# Design review: an antibody Fv against a bacterial XRE family transcriptional regulator

Target sequence: MRGIDKNSIYFDEFAIFTEKLRGKIRQLRKEKKLTQEEMENFELSLRQFQRIESGATINVTLSNLYKISKALNISLSQLLDL

Starting design: VH: QVQLQESGPGLVKPSETLSLTCTVSGGSSKISRYYWGWIRQPPGKGLEWIGSIFLVEITHYNPSLKSRVTISVDTSKNQFSLKMNSMTAADTAVYYCARQDFWLDTDDEDDNPRVFDYWGQGTLVTVSS VL: QSALTQPPSVSGAPGQRVAISCTGSSADVGNYDPVHWYQQLPRTAPKLLIYGGNKRASGVPDRFSGSQSGTSASLVITGLQPEDEADYFCQSLDISDPLLVFGTGTKVTVL

Co-folded model of the target and the binder:
Amino acid sequence: MRGIDKNSIYFDEFAIFTEKLRGKIRQLRKEKKLTQEEMENFELSLRQFQRIESGATINVTLSNLYKISKALNISLSQLLDL
Amino acid sequence: QVQLQESGPGLVKPSETLSLTCTVSGGSSKISRYYWGWIRQPPGKGLEWIGSIFLVEITHYNPSLKSRVTISVDTSKNQFSLKMNSMTAADTAVYYCARQDFWLDTDDEDDNPRVFDYWGQGTLVTVSS
Amino acid sequence: QSALTQPPSVSGAPGQRVAISCTGSSADVGNYDPVHWYQQLPRTAPKLLIYGGNKRASGVPDRFSGSQSGTSASLVITGLQPEDEADYFCQSLDISDPLLVFGTGTKVTVL
Repeated sequence: MRGIDKNSIYFDEFAIFTEKLRGKIRQLRKEKKLTQEEMENFELSLRQFQRIESGATINVTLSNLYKISKALNISLSQLLDL
Repeated sequence: QVQLQESGPGLVKPSETLSLTCTVSGGSSKISRYYWGWIRQPPGKGLEWIGSIFLVEITHYNPSLKSRVTISVDTSKNQFSLKMNSMTAADTAVYYCARQDFWLDTDDEDDNPRVFDYWGQGTLVTVSS
Repeated sequence: QSALTQPPSVSGAPGQRVAISCTGSSADVGNYDPVHWYQQLPRTAPKLLIYGGNKRASGVPDRFSGSQSGTSASLVITGLQPEDEADYFCQSLDISDPLLVFGTGTKVTVL
């Protein structure tokens, strides 16, 4: 089992969590006037970041969340405070 | 078998608000476990995604329609609804509700495919004076 | 905004092969997200045919196949049957501005 799937007892709460996280990332990026392309300055490729922000991928690695927190200039704990 | 059925008025006057409801029945599907979408098709034309709602609270709307669209869920009735303000003749179309599945098996194990696996029959909405 | 372009129509005799292309206005289609295909029989709702670029939905005959490579996707119908006369739409996610985009549609005519 590589993650939380539709049969998991955690499915509903995890799905809400990740959708809110992606929305927060998009909102904070826009407030800082960062383009999706500019995320490459933080070692996130354009495709990689767009798939994270759009929800085209289910999984986001801890390392990618760390890079996003640096781009948004907040701590990882603040990013995850949904 | 999941079944979806649209209901609502077939005729709307210009500038008024369209209100449609989709009733989800059959199978063991829980309305809170999927994305639920609205798609429209003007007569003789293609399909246009209007918006989707996930887990009763997370909405995504087509940017071209976002200012006039609201999608909501009533979990007690296993229904979701579309409201579209300021209707014009250009909004005349068949309106479909559809289920959007997360977990269809794809070649990339991390993919969220965003595919519409079950559709309602559609309901024609005509906007005329 | 992304656009998924399909030929307006294709035709073939029963038993023949037809192919329908779906191309994006950028590299997104083939390299970024799976393309899905829907069949719409006359005066009916669309029905899921192919998902994830190449997977057949339940109950879909194996004469329908999908592939996706580079900037385009393709739906192929082999052994064309009269009941295949329908409109076919591709669909994908524009990951830059989350937008579910349908292709322009292709009418398949069986001669």

All structures and binding outcomes here were computed, not measured. Binder residues carry the prefix HC (heavy chain) or LC (light chain), and unprefixed residues belong to the target. Numbering runs sequentially along each chain rather than following an antibody scheme.

In the starting model, HC CDR1 and CDR2 lay against the target helix bearing F11, D12, A15, I16 and E19. HC CDR3 reached both F11 and the S54–I58 stretch, while LC CDR1 and CDR3 met the region from R47 to A56. This design was the first baseline.

Design 1. HC R33N + HC Y35V + LC L93I replaced an arginine that engaged K6, F11 and D12, a tyrosine hydrogen-bonded to E19, and a leucine resting on A56. The modelled interface deteriorated. No reliable pose emerged, but the shorter HC side chains probably could not reach their acidic partners.

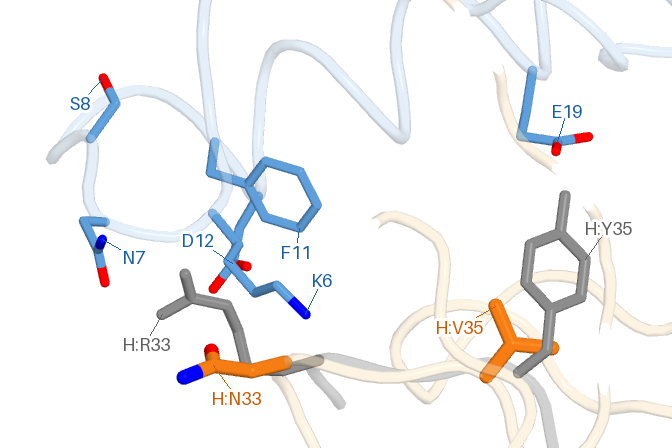
HC R33N + HC Y35V near target K6, F11, D12 and E19, with old side chains gray, new ones orange and target residues blue. The close-ups each come from a single predicted structure, whose polar contacts are dashed; the discussion ignores those that don't recur across predictions.

Design 2. HC F54K + HC L55D + LC I95H altered the hydrophobic HC pair covering A15 and I16, and an LC contact with Q50 and S54. The modelled interface deteriorated, leaving the placement uncertain. Burying charges against nonpolar A15 and I16 was a plausible cost.

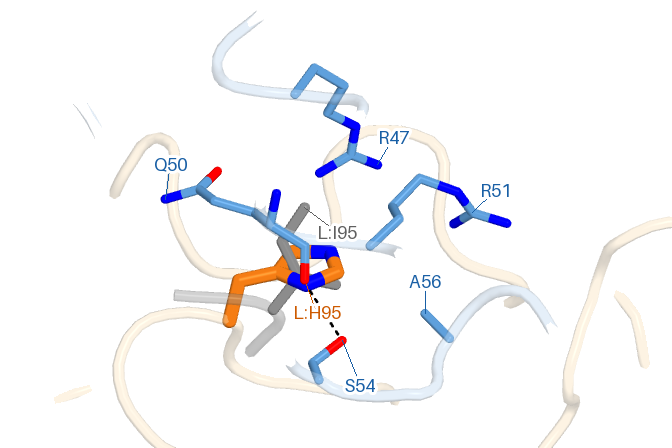
LC I95H near target Q50, R51 and S54.

Design 3. HC F102Y + LC D33R + LC L93I changed, respectively, a ring against F11, a salt bridge to R51 and the contact with A56. The modelled interface deteriorated. Without a dependable pose the cause stayed open, though an arginine facing R51 would be expected to repel it.

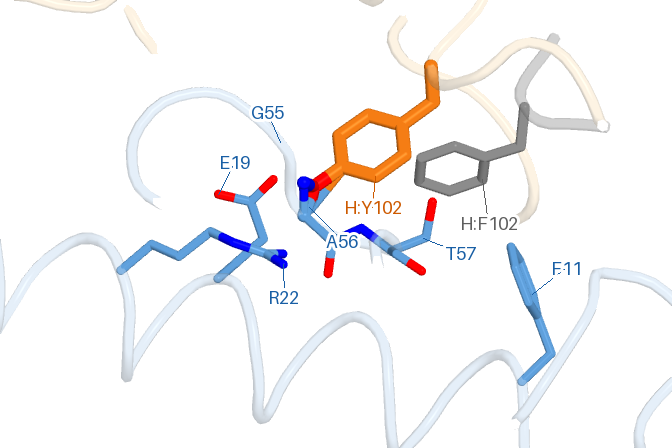
HC F102Y near target F11, G55 and A56.

Design 4. In HC L55M + HC E57Q + LC N31T, the old leucine touched A15 and I16, the glutamate grazed I16, and the asparagine had no stable partner. The modelled interface was about unchanged. The methionine lay against D12 and I16, suggesting that a flexible hydrophobe could serve here, and the other new residues made no lasting contact.

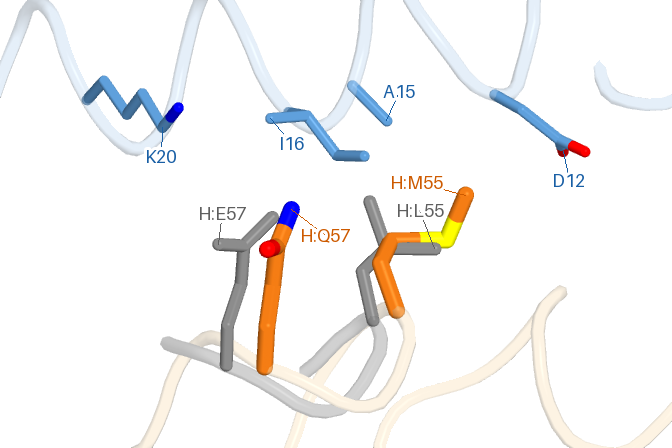
HC L55M + HC E57Q near target D12, A15, I16 and K20.

Design 5. HC R33F + HC D110F + LC N31E replaced the salt-bridge partner of D12, a CDR3 residue whose backbone bonded to T57 and I58, and the idle LC asparagine. The modelled interface deteriorated, and the pose was unresolved. Phenylalanine could not supply the arginine's polar bonds, which may have contributed.

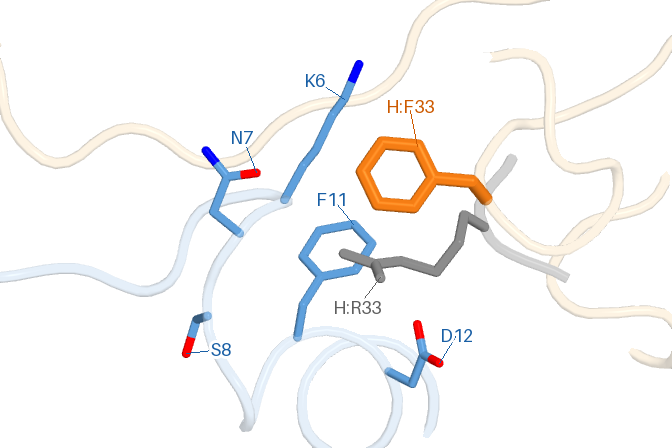
HC R33F near target K6, F11 and D12.

Design 6. HC N112E + LC S96W + LC D97E involved residues bonded to the G55 and A56 backbone, to Q36 and to R26, respectively. Here the modelled interface deteriorated. No trustworthy pose resulted, but all three replacements were larger and may have crowded these close approaches.

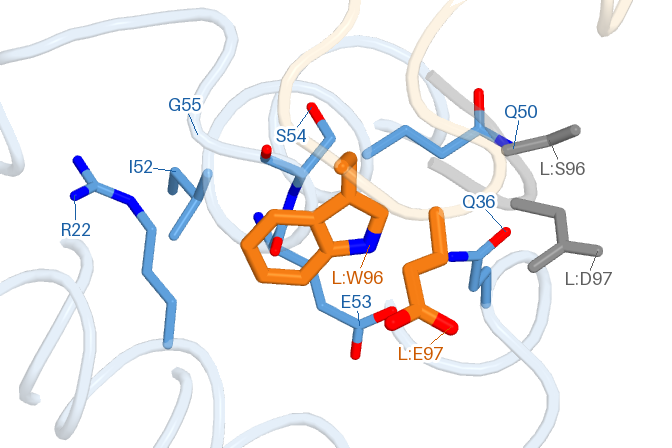
LC S96W + LC D97E laid onto the earlier design's pose, near target Q36, Q50 and S54.

Design 7. HC S32R + LC N31R + LC Y32F changed a serine that brushed D12, the unengaged asparagine, and a tyrosine whose backbone bonded to R47. The modelled interface held roughly level. Neither arginine found a firm partner and the phenylalanine only skimmed R47, so these positions appeared peripheral in this pose.

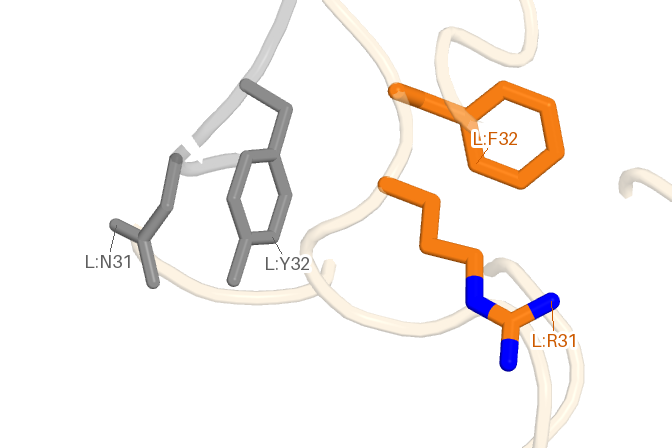
LC Y32F + LC N31R, with the old binder laid onto the new pose and no target residue close enough to draw.

Design 8. HC R33S + HC F54K + HC L55V altered three residues that together covered K6, F11, D12, A15 and I16. The modelled interface deteriorated, with no convincing placement. Losing the D12 salt bridge and nonpolar cover together was a likely explanation.

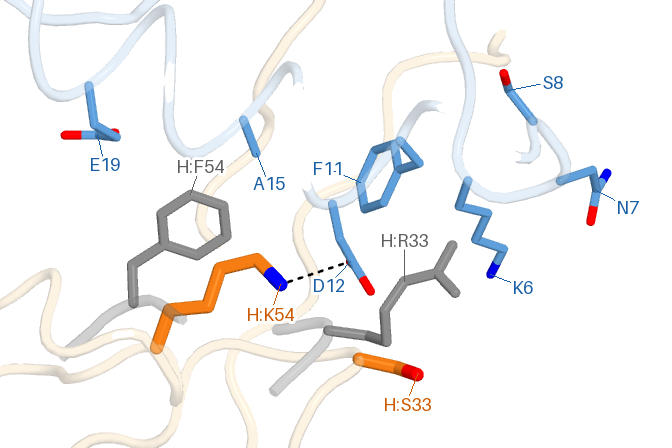
HC R33S + HC F54K near target F11, D12 and A15.

Design 9. HC F54Y + HC L55I + LC Y32W changed the pair over A15 and I16 and the residue bonded to R47. Although the changes were conservative, the modelled interface deteriorated. The pose was uncertain, and a poor fit of the β-branched isoleucine or the larger tryptophan could only be guessed at.

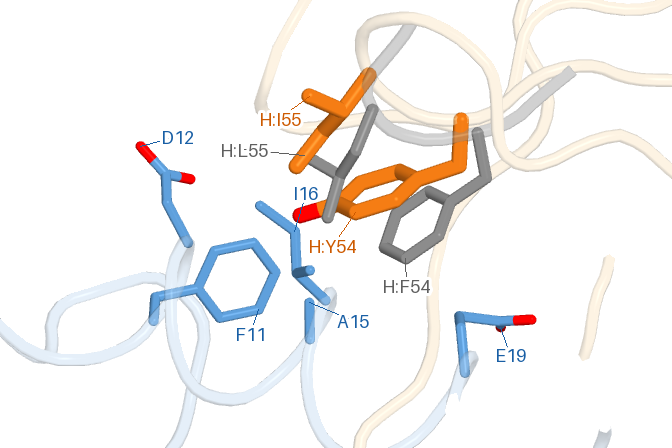
HC F54Y + HC L55I near target D12, A15 and I16.

Design 10. HC F54Y + HC D110N + LC S96A revisited the ring on A15, the backbone bonds to T57 and I58, and the backbone bond to Q36. The modelled interface improved, and this became the baseline. The A15 contact and the I58 and Q36 bonds survived, while the T57 bond went. HC F102 gained a backbone bond to K6, and HC W103 reached F14. Subtle reseating may explain the gain, though no change was isolated. The tyrosine now looked an unlikely sole culprit in design 9.

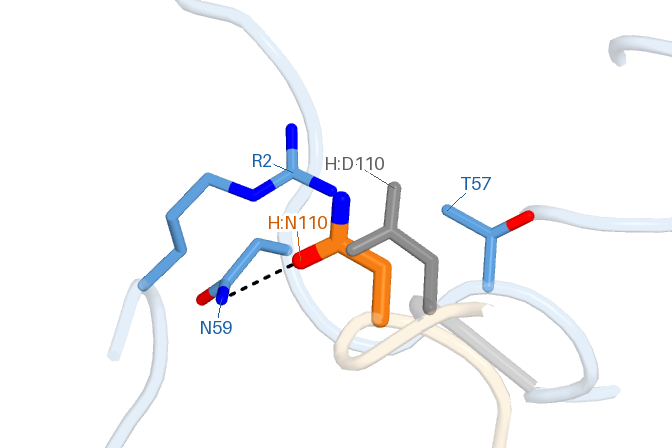
HC D110N near target R2, T57 and N59.

Design 11. HC D101G + HC D111P + LC Y32W replaced aspartates paired with K6 and R51, and a tyrosine that now lay against R51 and bonded to it through its backbone. The modelled interface deteriorated sharply. No credible pose remained, perhaps because glycine and proline disturbed the shape of HC CDR3.

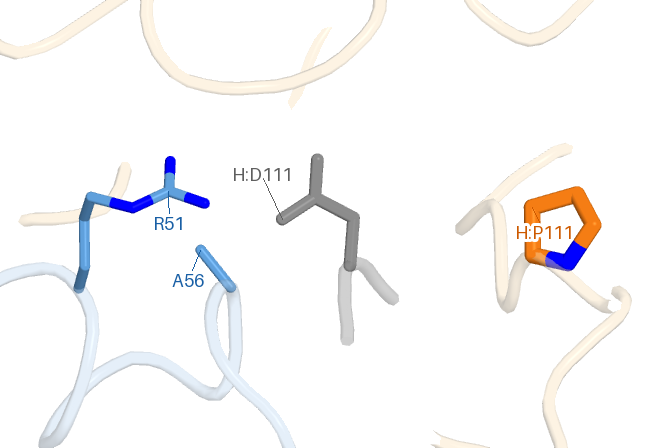
HC D111P laid onto the earlier design's pose, near target R51 and A56.

Design 12. HC E57W + LC I95Q + LC P98L changed a glutamate now paired with K20, the isoleucine against Q50 and S54, and the proline against S54. A large deterioration of the modelled interface followed, and the binder could not be placed reliably. As in design 2, a polar residue at LC 95 may have weakened the packing, though added bulk elsewhere could equally have been responsible.

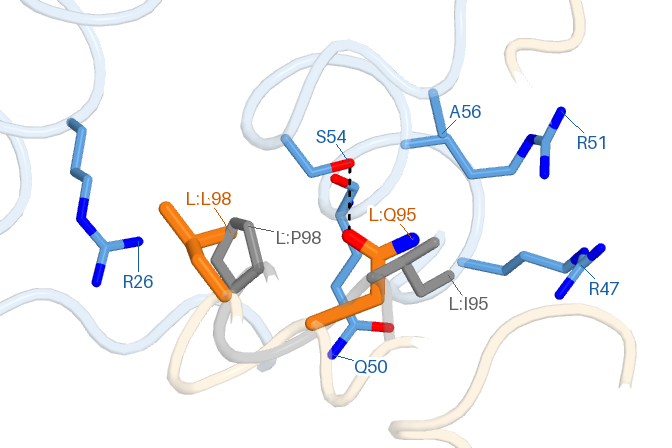
LC I95Q + LC P98L near target Q50, R51 and S54.

Design 13. HC I58N + HC N112W + LC A96L altered a contact with E19, an asparagine bonded to the A56 backbone and touching target I58, and the alanine bonded to Q36. The modelled interface deteriorated badly, with no settled pose. As in design 6, enlarging HC 112 and LC 96 may have obstructed their backbone bonds.

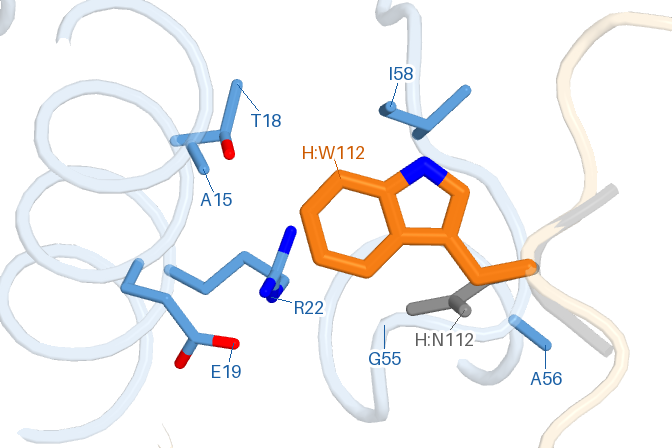
HC N112W near target G55, A56 and I58.

Design 14. HC I58H + HC D101E + LC D33F changed the contact with E19, the salt bridge to K6, and an aspartate now paired with both R47 and R51. Again the modelled interface deteriorated steeply. The pose was indeterminate, but leaving two arginines without their acidic partner was a likely cost, consistent with design 3.

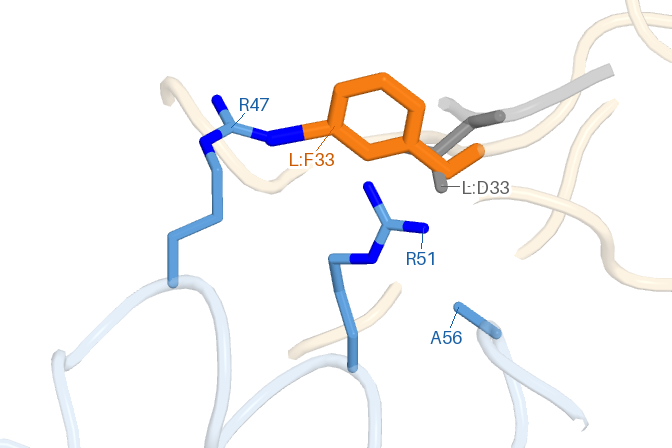
LC D33F near target R47, R51 and A56.

Design 15. HC L104A + HC D111T + LC D97L replaced a leucine with no stable contact and the aspartates paired with R51 and R26. The modelled interface improved, giving a new baseline. The threonine hydrogen-bonded to R51, the LC leucine's backbone bonded to R26, and the alanine remained free. HC N110 engaged N59 and the LC G30 backbone bonded to R47, while the HC D101 salt bridge to K6 and the contacts gained in design 10 disappeared. These salt bridges thus seemed dispensable, perhaps because exposed ion pairs gain little over solvation.

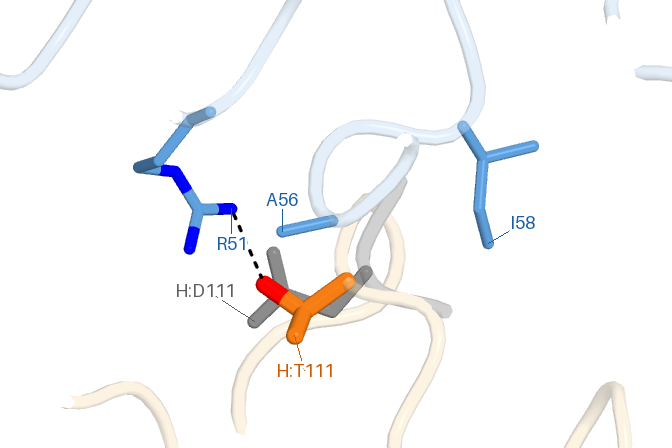
HC D111T near target R51, A56 and I58.

Design 16. HC D108Y + HC R114K + LC P98S changed an aspartate that grazed R51, an arginine bonded to the S54 backbone, and the proline against S54. The modelled interface improved, and all three changes were carried forward. The lysine kept the bond and also lay against G55, the serine still touched S54, and the tyrosine found no steady partner. HC N110 added a bond to the I58 backbone, LC Y32 met R47 and LC I95 met R51, although contacts with I4, R26 and R47 were lost elsewhere. The slimmer lysine may have allowed a closer fit.

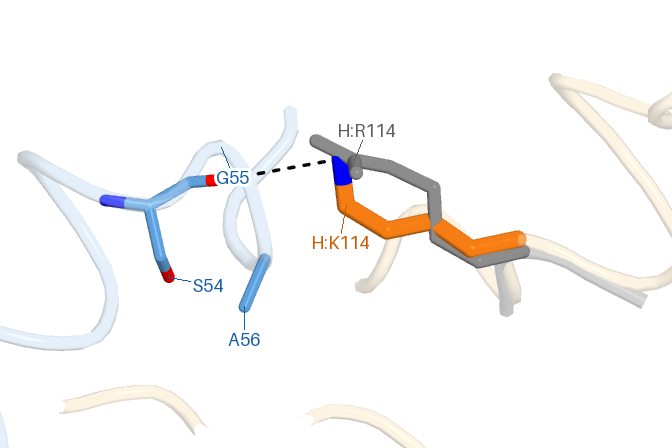
HC R114K near target S54, G55 and A56.

Design 17. HC F102I + HC K114R + LC S98P replaced the ring against F11 and reverted two residues touching S54. The modelled interface deteriorated. All three still reached those partners, but the arginine missed G55, and HC Y35 no longer packed against E19. This fitted a preference for lysine, though losing the aromatic ring could also explain it.

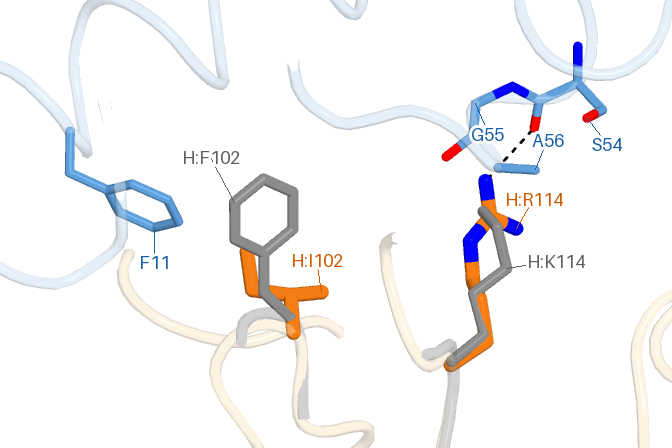
HC K114R + HC F102I near target F11, S54 and G55.

Design 18. HC Y35F + HC N112L + LC N31D changed the tyrosine hydrogen-bonded to E19, the asparagine paired with the A56 backbone, and a residue without a partner. The modelled interface deteriorated greatly. The leucine kept the backbone bond and added contacts with T57 and I58, the aspartate brushed R47, and LC Y32 lost its hold on R47. The phenylalanine still touched E19 but could not bond to it. Leaving that carboxylate against a nonpolar ring was the likeliest cost, though it was not isolated.

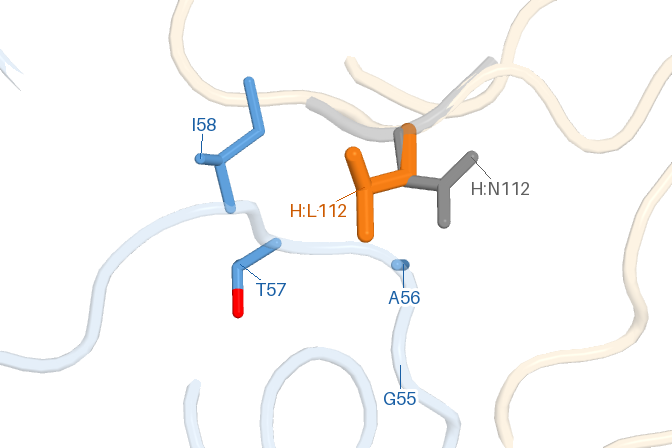
HC N112L near target G55, A56, T57 and I58.

Design 16 was the best overall. Its modelled interface was much improved over the start, although predicted with only moderate confidence.

Final design: VH: QVQLQESGPGLVKPSETLSLTCTVSGGSSKISRYYWGWIRQPPGKGLEWIGSIYLVEITHYNPSLKSRVTISVDTSKNQFSLKMNSMTAADTAVYYCARQDFWADTDYENTNPKVFDYWGQGTLVTVSS VL: QSALTQPPSVSGAPGQRVAISCTGSSADVGNYDPVHWYQQLPRTAPKLLIYGGNKRASGVPDRFSGSQSGTSASLVITGLQPEDEADYFCQSLDIALSLLVFGTGTKVTVL

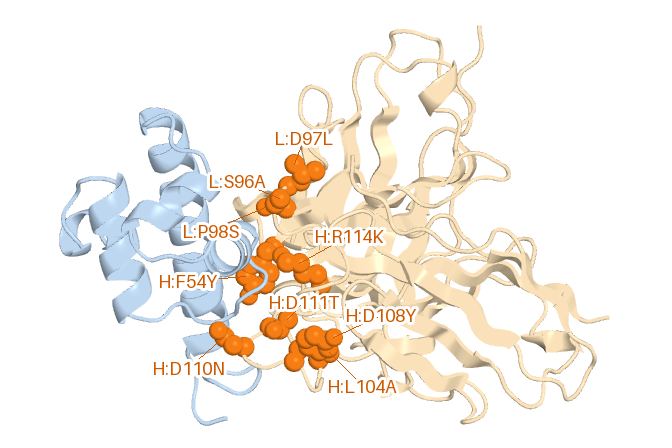
The final complex, with the target pale blue, the binder pale orange and side chains that differ from the start as orange spheres.

Because changes always came in threes, preferences at single positions remained inferences. Along the F11–E19 helix, the predictions favored HC R33 paired with D12, aromatic HC F102 against F11, and hydrogen-bond donors for E19, notably HC Y35. They also favored an aromatic residue at HC 54 over A15, where the final tyrosine additionally bonded to D12, and leucine or methionine at HC 55 against I16.

Along S54–N59, the predictions favored backbone recognition by HC N110, HC N112 and HC K114. Around Q50 and R51, they favored acidic LC D33 and nonpolar LC I95, with neutral HC T111 sufficient as a second partner for R51. They leaned against charges over A15 and I16, bulk at HC 112 or LC 96, proline at HC 111, and removing either the HC Y35 hydroxyl or the LC D33 carboxylate.